# Side-chain substitutions in a minibinder against a DUF4189 protein

The site on this target, a DUF4189 domain-containing protein from Alphaproteobacteria, posed a mixed chemical problem. A binder had to satisfy the backbone hydrogen-bonding groups along a strand edge, cover a largely nonpolar helix face and accommodate polar loops, one of them bearing an arginine.

Target sequence: MVLFVLGAGMGAWSQPAPAQQRWAAIDPNSEGSSPVVWGATEEEARQRAVEACKRLSKTCANGPASTNDMKEVFAVMCCTQPRPGCAISAAASRRDALKNVQEMFADAGYKDCSARHYMSAATGKRQ

Starting design, a 65-residue minibinder: MFEFIEKDGKIYARLTLKDGRVIQPSYSKEDDSIEMPLDAEADEEYKEKAPELLRALNEYVERRR

Computed backbone of the complex, before any changes:
């Protein structure tokens, strides 16, 4: 009866190591519909983000935001003056991520700005 | 030095920082709108140059209207 010695080999042979996806990225678009994606390197995650956005949108930025800290949150802020515009950044908290984009918009002279949504770097879920 | 690139219905403004990072906001002609992705780790040069580049893109677009 041979069946049972073979069970001992399961852990040695066939289980792939979990992919280590250390980077999260998103290529923003005007509709706010682009997904967060992941990669083993920053370049891979960023390239996958551009590709994912292009599958669903013609307004992709072609310049993703990314982070290697899965505890971070992406924040999107959009303003309407002098023209419609959105910015995205990641930070350790919603407040800090929003502050990054708010300060940039303020320094650039944008007005009528509001937070649009947040996305977890780890899961891609909106918050 | 800011570089402007027109491609596929978009106008990009691009700046390469001293550390090699690139800031590249984009303008979409279809939507008359801007997208501005920012790096998670912004230092003093990044914080100074990003809003300048965004302002420059808007001025470039306005002159071409």
């Amino acid at each position: 009866m041979v069946l049972f010695v073979l069970g001992a080999g399961m852990g040695a042979w066939s289980q792939p190591a979990p992919a280590q996806q250390r980077w999260a990225a998103i290529d923003p678009n005007s509709e706010g519909s682009s997904p967060v994606v992941w990669g083993a390197t920053e370049e891979e995650a960023r390239q996958r983000a551009v590709e994912a956005c292009k599958r669903l949108s013609k307004t992709c930025a072609n310049g993703p935001a990314s982070t290697n800290d899965m505890k971070e949150v992406f924040a999107v802020m959009c303003c309407t003056q002098p023209r419609p515009g959105c910015a995205i950044s990641a930070a350790a908290s919603r407040r800090d991520a929003l502050k990054n984009v708010q300060e940039m918009f303020a320094d650039a002279g944008y007005k009528d700005c509001s937070a649009r949504h947040y996305m977890s770097a780890a899961t891609g879920k909106r918050q | 030095m800011f570089e402007f690139i027109e491609k596929d219905g978009k106008i990009y403004a691009r700046l390469t920082l001293k550390d090699g990072r690139v800031i590249q906001p984009s303008y979409s002609k279809e939507d008359d709108s801007i997208e501005m992705p920012l790096d998670a780790e912004a230092d003093e040069e990044y914080k100074e140059k990003a809003p300048e580049l965004l302002r420059a893109l808007n001025e470039y677009v306005e002159r071409r209207r």

All structures and binding outcomes reported here came from computation, and none was measured.

In the starting model, binder strand 5 paired through I34, M36 and L38 with the backbone of target P84, C86 and I88. Binder helix 1 lay across the target's M104, F105, D107, A108 and Y110, and several binder side chains surrounded target R83. Each trial made one substitution in the parent sequence, meaning the best design up to that point, and was compared with it.

## 1. A50F

A50F was predicted to destabilize the complex. In binder helix 1, the alanine had only grazed target M104, whereas the phenylalanine rested against it. However, the backbone hydrogen bond from binder I34 to target C86 was lost, as were those from binder K10 and D31 to target C60 and S30. The ring may have gained its nonpolar contact by shifting the binder out of position. The starting design remained the parent sequence.

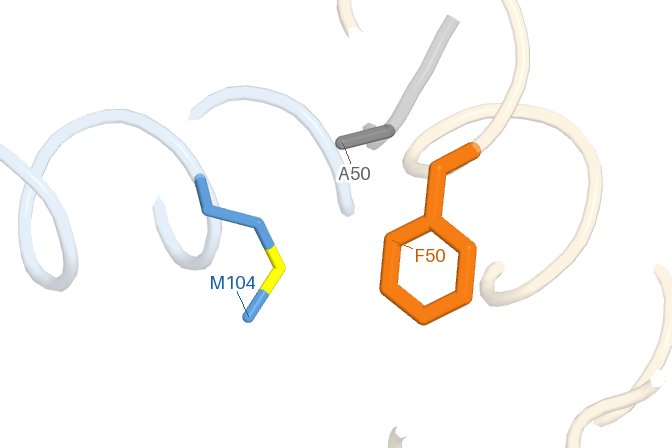
A50F beside target M104, with the old side chain in gray, the new one in orange and the target in blue. Here and below, any dashes link polar atoms that lie close in one sampled model; a bond that most other predictions lack is treated as absent in the text.

## 2. P37S

With P37S, predicted affinity rose sharply. The proline in binder strand 5 had lain against target P28, G63 and A65. Serine kept the A65 contact and hydrogen-bonded to the backbone of G63 and A65, while binder S26 gained a contact and a backbone hydrogen bond with target A61. Proline has no hydrogen-bond donor, so the gain plausibly came from placing a small polar residue beside available backbone groups. P37S was carried forward into the parent sequence.

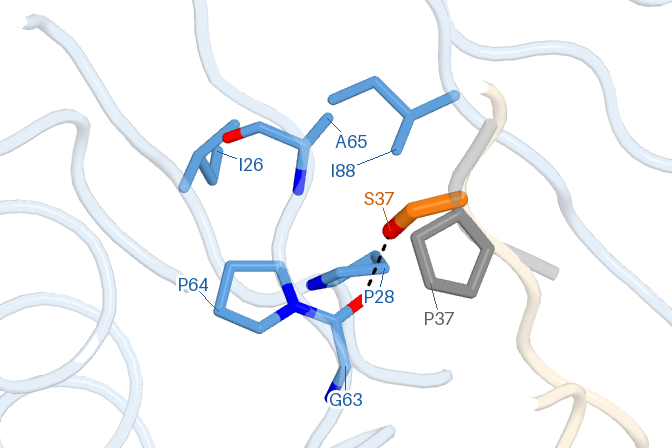
P37S among target P28, G63, P64 and A65.

## 3. M36I

M36I was predicted to destabilize the complex severely and was discarded. Both residues maintained the backbone pairing of strand 5 with target C86 and I88, but methionine reached target M104, whereas isoleucine touched A87 instead. The long, flexible side chain apparently bridged from the paired strands to the target helix, a distance the shorter, β-branched isoleucine did not span.

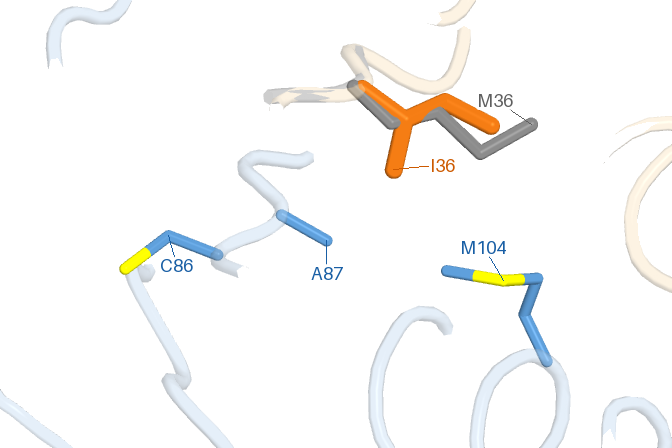
M36I with target C86, A87 and M104.

## 4. D39N

After D39N, predicted affinity fell steeply, and the aspartate was retained. This residue, in the binder loop following strand 5, had made only marginal contact with target S89. Asparagine added a hydrogen bond to the backbone of target S66, so the contacts did not explain the decline. The lost negative charge may have mattered.

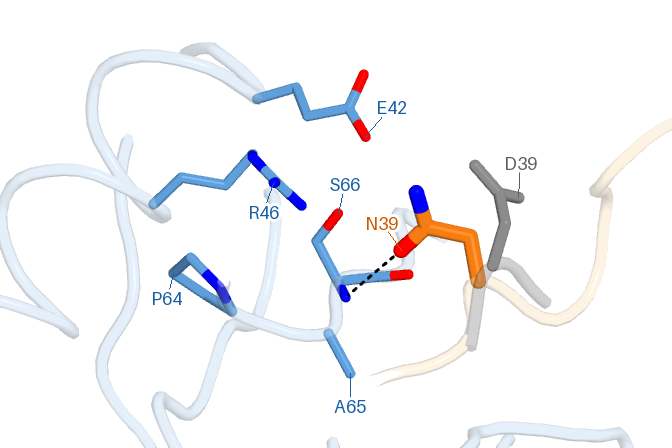
D39N near target R46, A65 and S66.

## 5. Y27F

Y27F lowered predicted affinity and was not adopted. Tyrosine and phenylalanine in binder strand 4 both lay against target R83, as aromatic rings often do with arginine, but binder S26 lost its close contact with target A61. The hydroxyl had no identified hydrogen bond to the target, so any role in positioning the ring or strand remained conjectural.

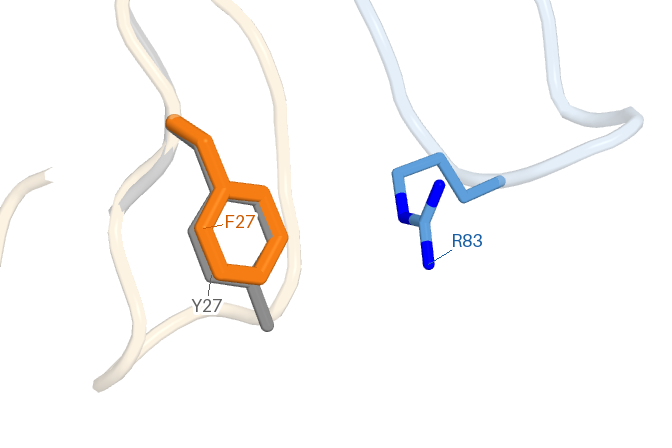
Y27F next to target R83.

## 6. S33E

For S33E, the prediction was a strong destabilization of the complex. The serine in strand 5 had touched target P84 and hydrogen-bonded to target S30, and glutamate preserved only the P84 contact. A new hydrogen bond elsewhere, from binder Y12 to target N62, did not compensate. A short hydroxyl side chain seemed better suited to the space between these target loops, and serine was kept.

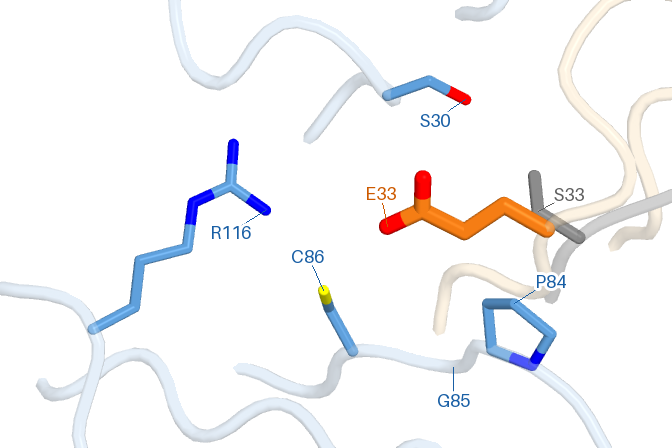
S33E with target S30, P84 and G85.

## 7. S37D

S37D caused a large fall in predicted affinity and was rejected. No reliable binding arrangement was obtained, so the aspartate's contacts could not be described. Serine had hydrogen-bonded to the backbone of target G63 and A65. One possible explanation was that a carboxylate, which cannot donate a hydrogen bond and is costly to shield from water, was a poor replacement for the hydroxyl.

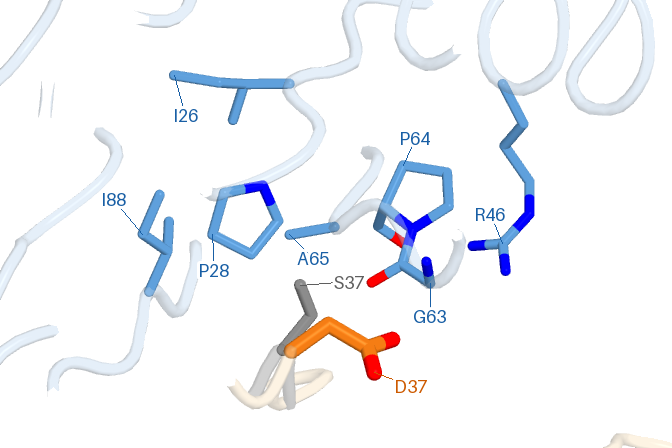
S37D in the vicinity of target P28, G63, P64 and A65.

## 8. S33Q

S33Q was predicted to destabilize the complex, so the parent sequence stood. Glutamine touched target S30 and P84 but lacked serine's hydrogen bond to S30. The hydrogen bonds from binder S26 to target A61 and from binder N58 to target Y110 also disappeared. Because this neutral residue fared poorly too, charge alone was unlikely to explain S33E, although it may have deepened that loss. Both longer side chains gave up the serine hydrogen bond.

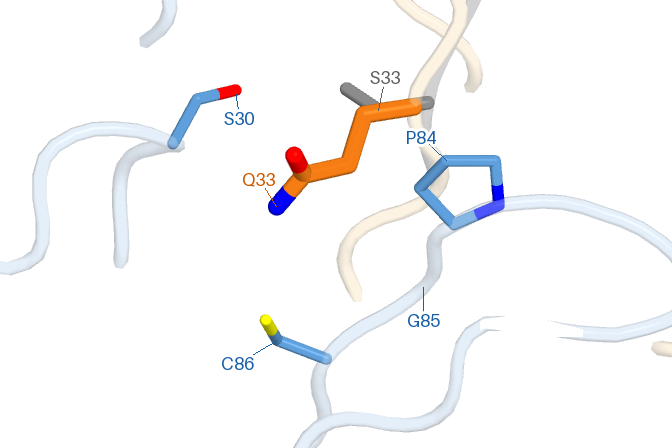
S33Q alongside target S30 and P84.

## 9. E35D

Under E35D, predicted affinity dropped substantially. Glutamate in strand 5 had extended across target P28, N29 and A61 and hydrogen-bonded to the backbone of target S30. Aspartate added hydrogen bonds to the S30 side chain and C86 backbone but lost P28 and A61, while binder N58 lost its bond to target Y110. With charge unchanged, the result suggested that side-chain reach mattered more than the added polar contacts. Glutamate stayed in place.

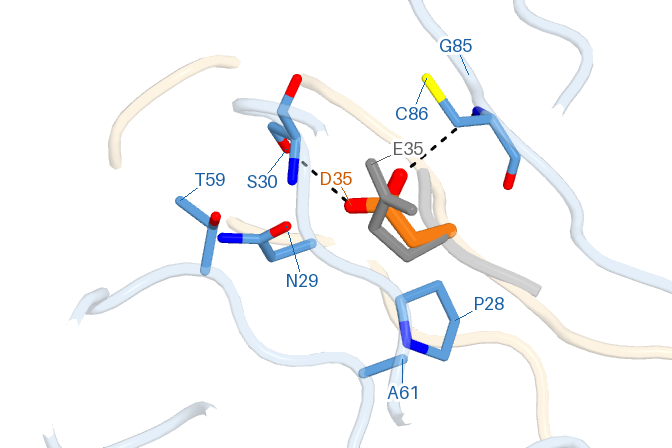
E35D amid target P28, N29, S30, A61 and C86.

## 10. V61D

V61D was predicted to destabilize the complex greatly and was set aside. The valine in binder helix 1 had been at the very edge of contact with target R83. The variant could not be placed on the target with confidence, leaving the cause uncertain. Aspartate favors helices only weakly, and it may also have disrupted nonpolar packing within the binder.

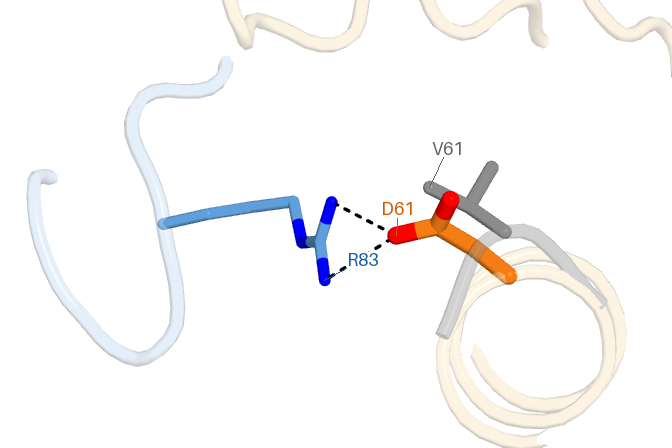
V61D near target R83.

## 11. P51N

With P51N, predicted affinity declined sharply, and proline was retained. Both residues sat in helix 1 against target D107 and A108. Elsewhere, binder S26 lost contact with target A61 and binder N58 lost its hydrogen bond to target Y110. The local contacts offered no explanation, though the rigid proline ring may have helped set the position of the helix.

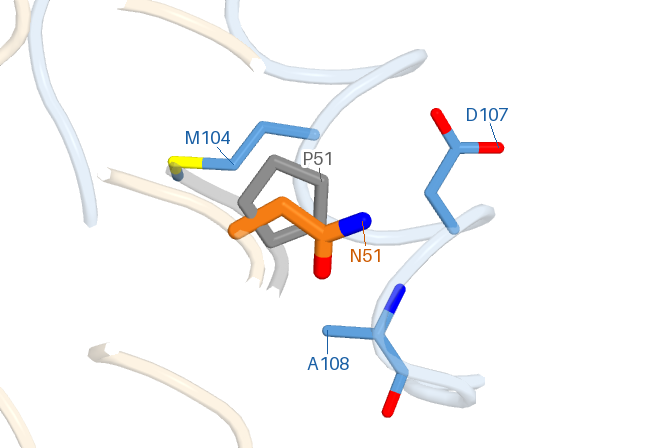
P51N facing target M104, D107 and A108.

## 12. R55V

R55V left predicted affinity essentially unchanged and was not carried forward. The arginine in helix 1 had touched target A108 and hydrogen-bonded to the backbone of target D107, whereas valine kept only the A108 contact. That hydrogen bond therefore appeared dispensable, perhaps because water competed for it and the flexible arginine paid an entropic cost to form it.

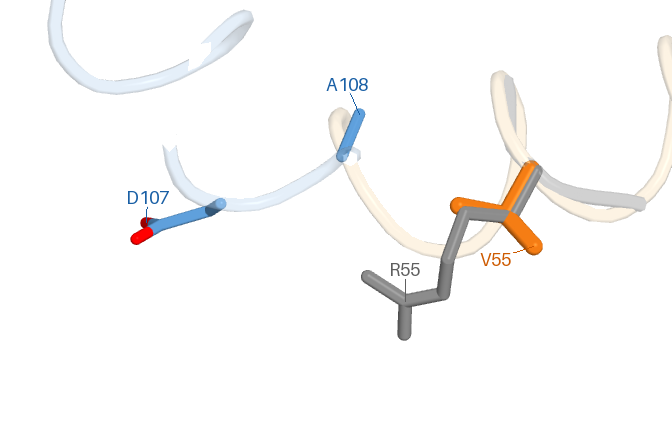
R55V opposite target D107 and A108.

## 13. N58D

N58D was predicted to stabilize the complex. The asparagine in binder helix 1 had hydrogen-bonded to target R83 and Y110. Aspartate formed a salt bridge with R83, kept the Y110 hydrogen bond and also fitted closely against that tyrosine. Binder S26 lost its hydrogen bond to target A61, but adding a complementary charge with almost no change in shape probably outweighed this. N58D joined P37S in the parent sequence.

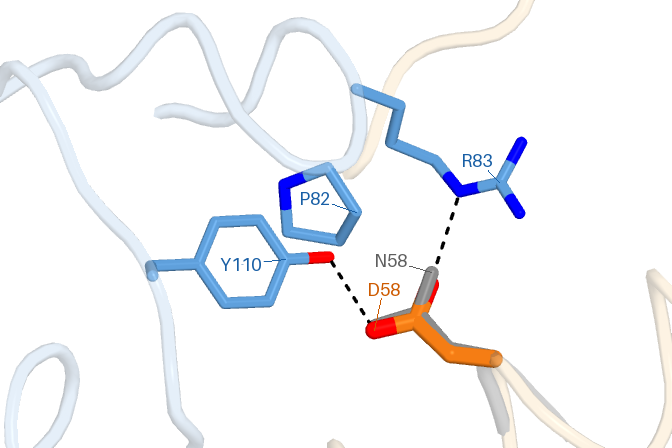
N58D with target P82, R83 and Y110.

## 14. D32Q

D32Q made no appreciable difference to predicted affinity, and aspartate was kept. In strand 5, it had formed a salt bridge with target R83, whereas glutamine only brushed target R83 and P84. Because binder D58 and E62 also paired with the arginine in the parent sequence, the charge at position 32 may have been redundant.

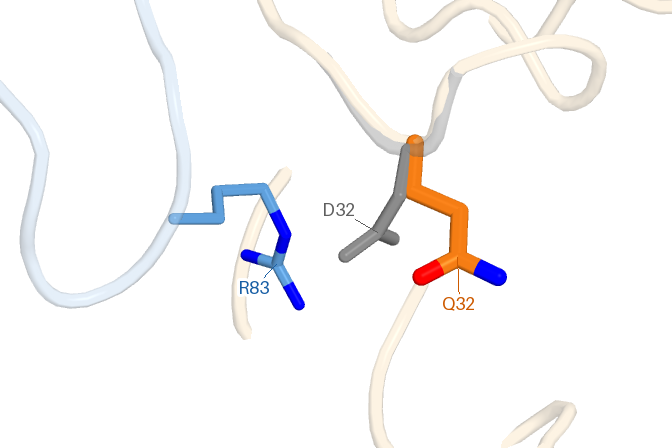
D32Q beside target R83.

## 15. E35M

After E35M, predicted affinity held about level, and the substitution was not adopted. Methionine reproduced the glutamate's contacts with target P28, N29, S30 and A61 and additionally reached target C86. Together with E35D, this suggested that the position needed a side chain long enough to cover the target loops, with no requirement for a negative charge.

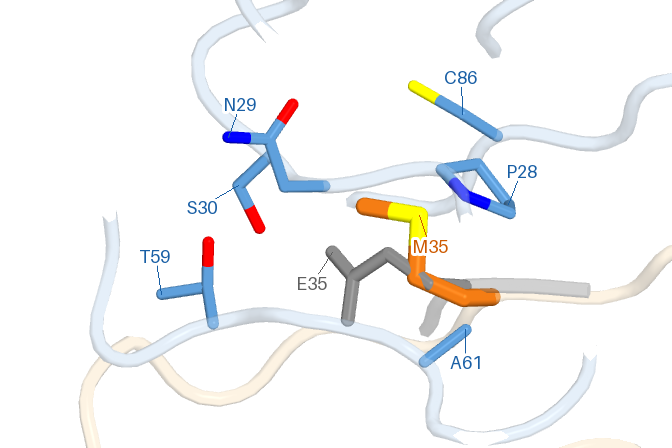
E35M among target P28, N29, S30, A61 and C86.

## 16. S26Y

The prediction for S26Y was a major destabilization of the complex. Serine in binder strand 4 had rested against target A61. Tyrosine touched target C60 and A61 and hydrogen-bonded to the backbone of target T59 and C60. However, binder K10 lost its hydrogen bond to C60, and binder Y12 and Q24 lost their interactions with target N62. The large ring apparently displaced these established partners from the loop, and serine remained.

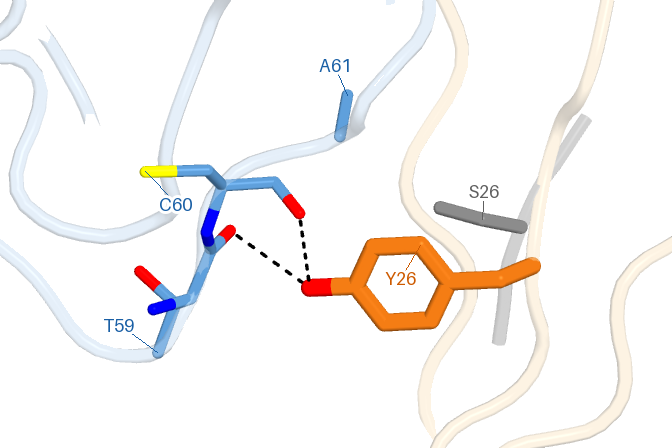
S26Y against target T59, C60 and A61.

## 17. I34Y

I34Y brought a steep fall in predicted affinity and was discarded. Like isoleucine, tyrosine in strand 5 touched target R83 and paired with the backbone of target P84 and C86, and it also reached target Y110. Meanwhile, binder S26 and S28 lost contact with target A61 and T59, and binder D39 came close to the like-charged target E42. These distant changes suggested that the extra bulk had tilted the binder.

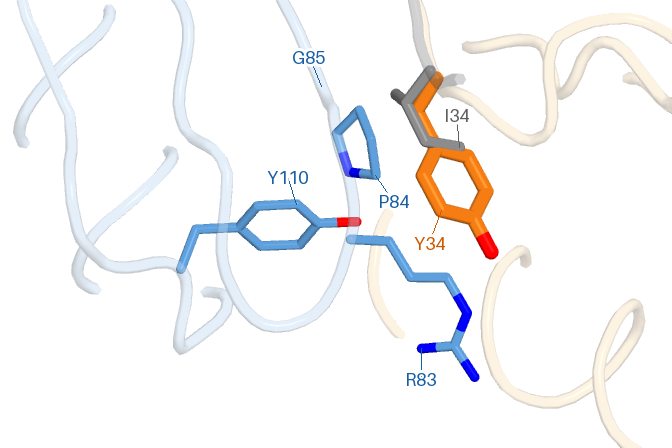
I34Y with target R83, P84 and Y110.

## 18. I34F

I34F was predicted to destabilize the complex markedly, so isoleucine stayed. Phenylalanine likewise preserved the backbone pairing and R83 contact and reached target Y110. Binder S26 and S28 again separated from the target loop, and binder E35 lost contact with target S30. The similar result without a hydroxyl pointed to the size or shape of the ring as the problem.

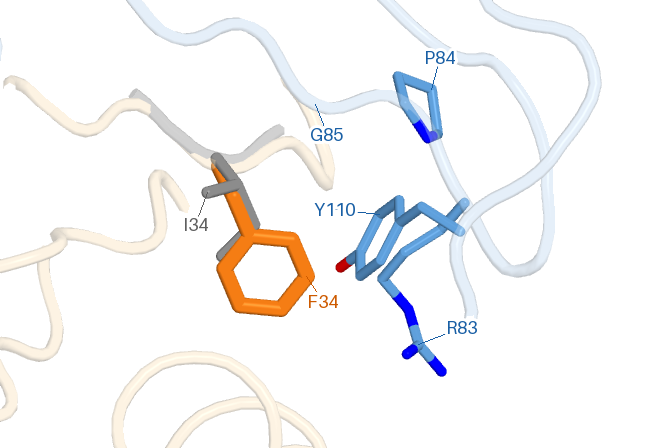
I34F with target R83, P84 and Y110.

## 19. Y27E

With Y27E, predicted affinity fell heavily, and the parent sequence was unchanged. Tyrosine in strand 4 had lain against target R83, but glutamate made no persistent contact with the target despite its complementary charge. Binder S26 and P51 also lost contact with target A61 and M104, respectively. Given the milder penalty for Y27F, the ring seemed to supply useful packing, with the hydroxyl contributing further.

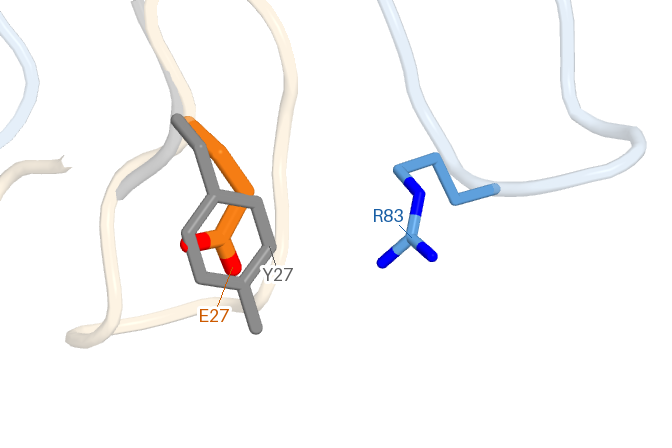
Y27E near target R83.

## Final design

The best design was P37S + N58D. Its predicted affinity was far above that of the starting design, and its interface was modelled with confidence.

Final sequence: MFEFIEKDGKIYARLTLKDGRVIQPSYSKEDDSIEMSLDAEADEEYKEKAPELLRALDEYVERRR

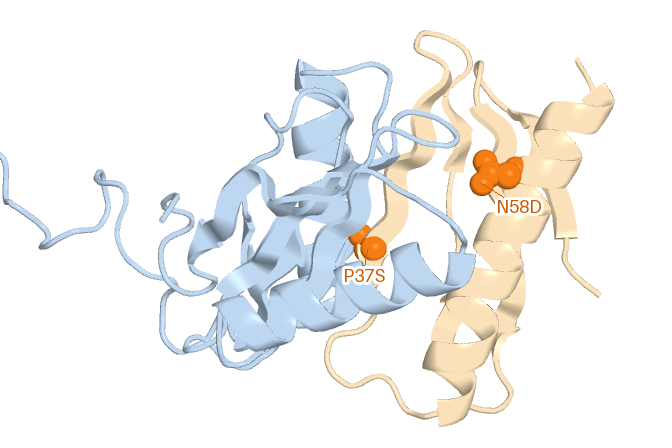
The whole final complex, with the target in pale blue, the binder in pale orange and the side chains that differ from the start as orange spheres.

## What the predictions favored at this site

The predictions favored an interface built on binder strand 5, with I34, M36 and L38 paired to the backbone of target P84, C86 and I88. Position 34 preferred isoleucine to an aromatic ring, and position 36 preferred a methionine long enough to reach target M104. Toward the target loops, the favored binder residues were serine at 33, a long side chain such as glutamate or methionine at 35, and serine at 37 to hydrogen-bond with the backbone of target G63 and A65.

Around target R83, the predictions favored binder Y27 for packing and D58 for a salt bridge combined with a hydrogen bond to target Y110. Binder P51, L54 and L38 covered the target helix, although only P51 was tested. Binder D39 and V61 were worth preserving despite little direct contact, whereas positions 32 and 55 tolerated the loss of their charges.

The changes to avoid, according to the predictions, were aromatic bulk at binder positions 26, 34 and 50, longer side chains at 33, shorter ones at 35 and 36, and carboxylates at 27, 37 and 61. New contacts often came at the expense of existing ones, and predicted affinity rose only where a residue of similar size supplied a hydrogen bond or charge that matched the neighboring target groups.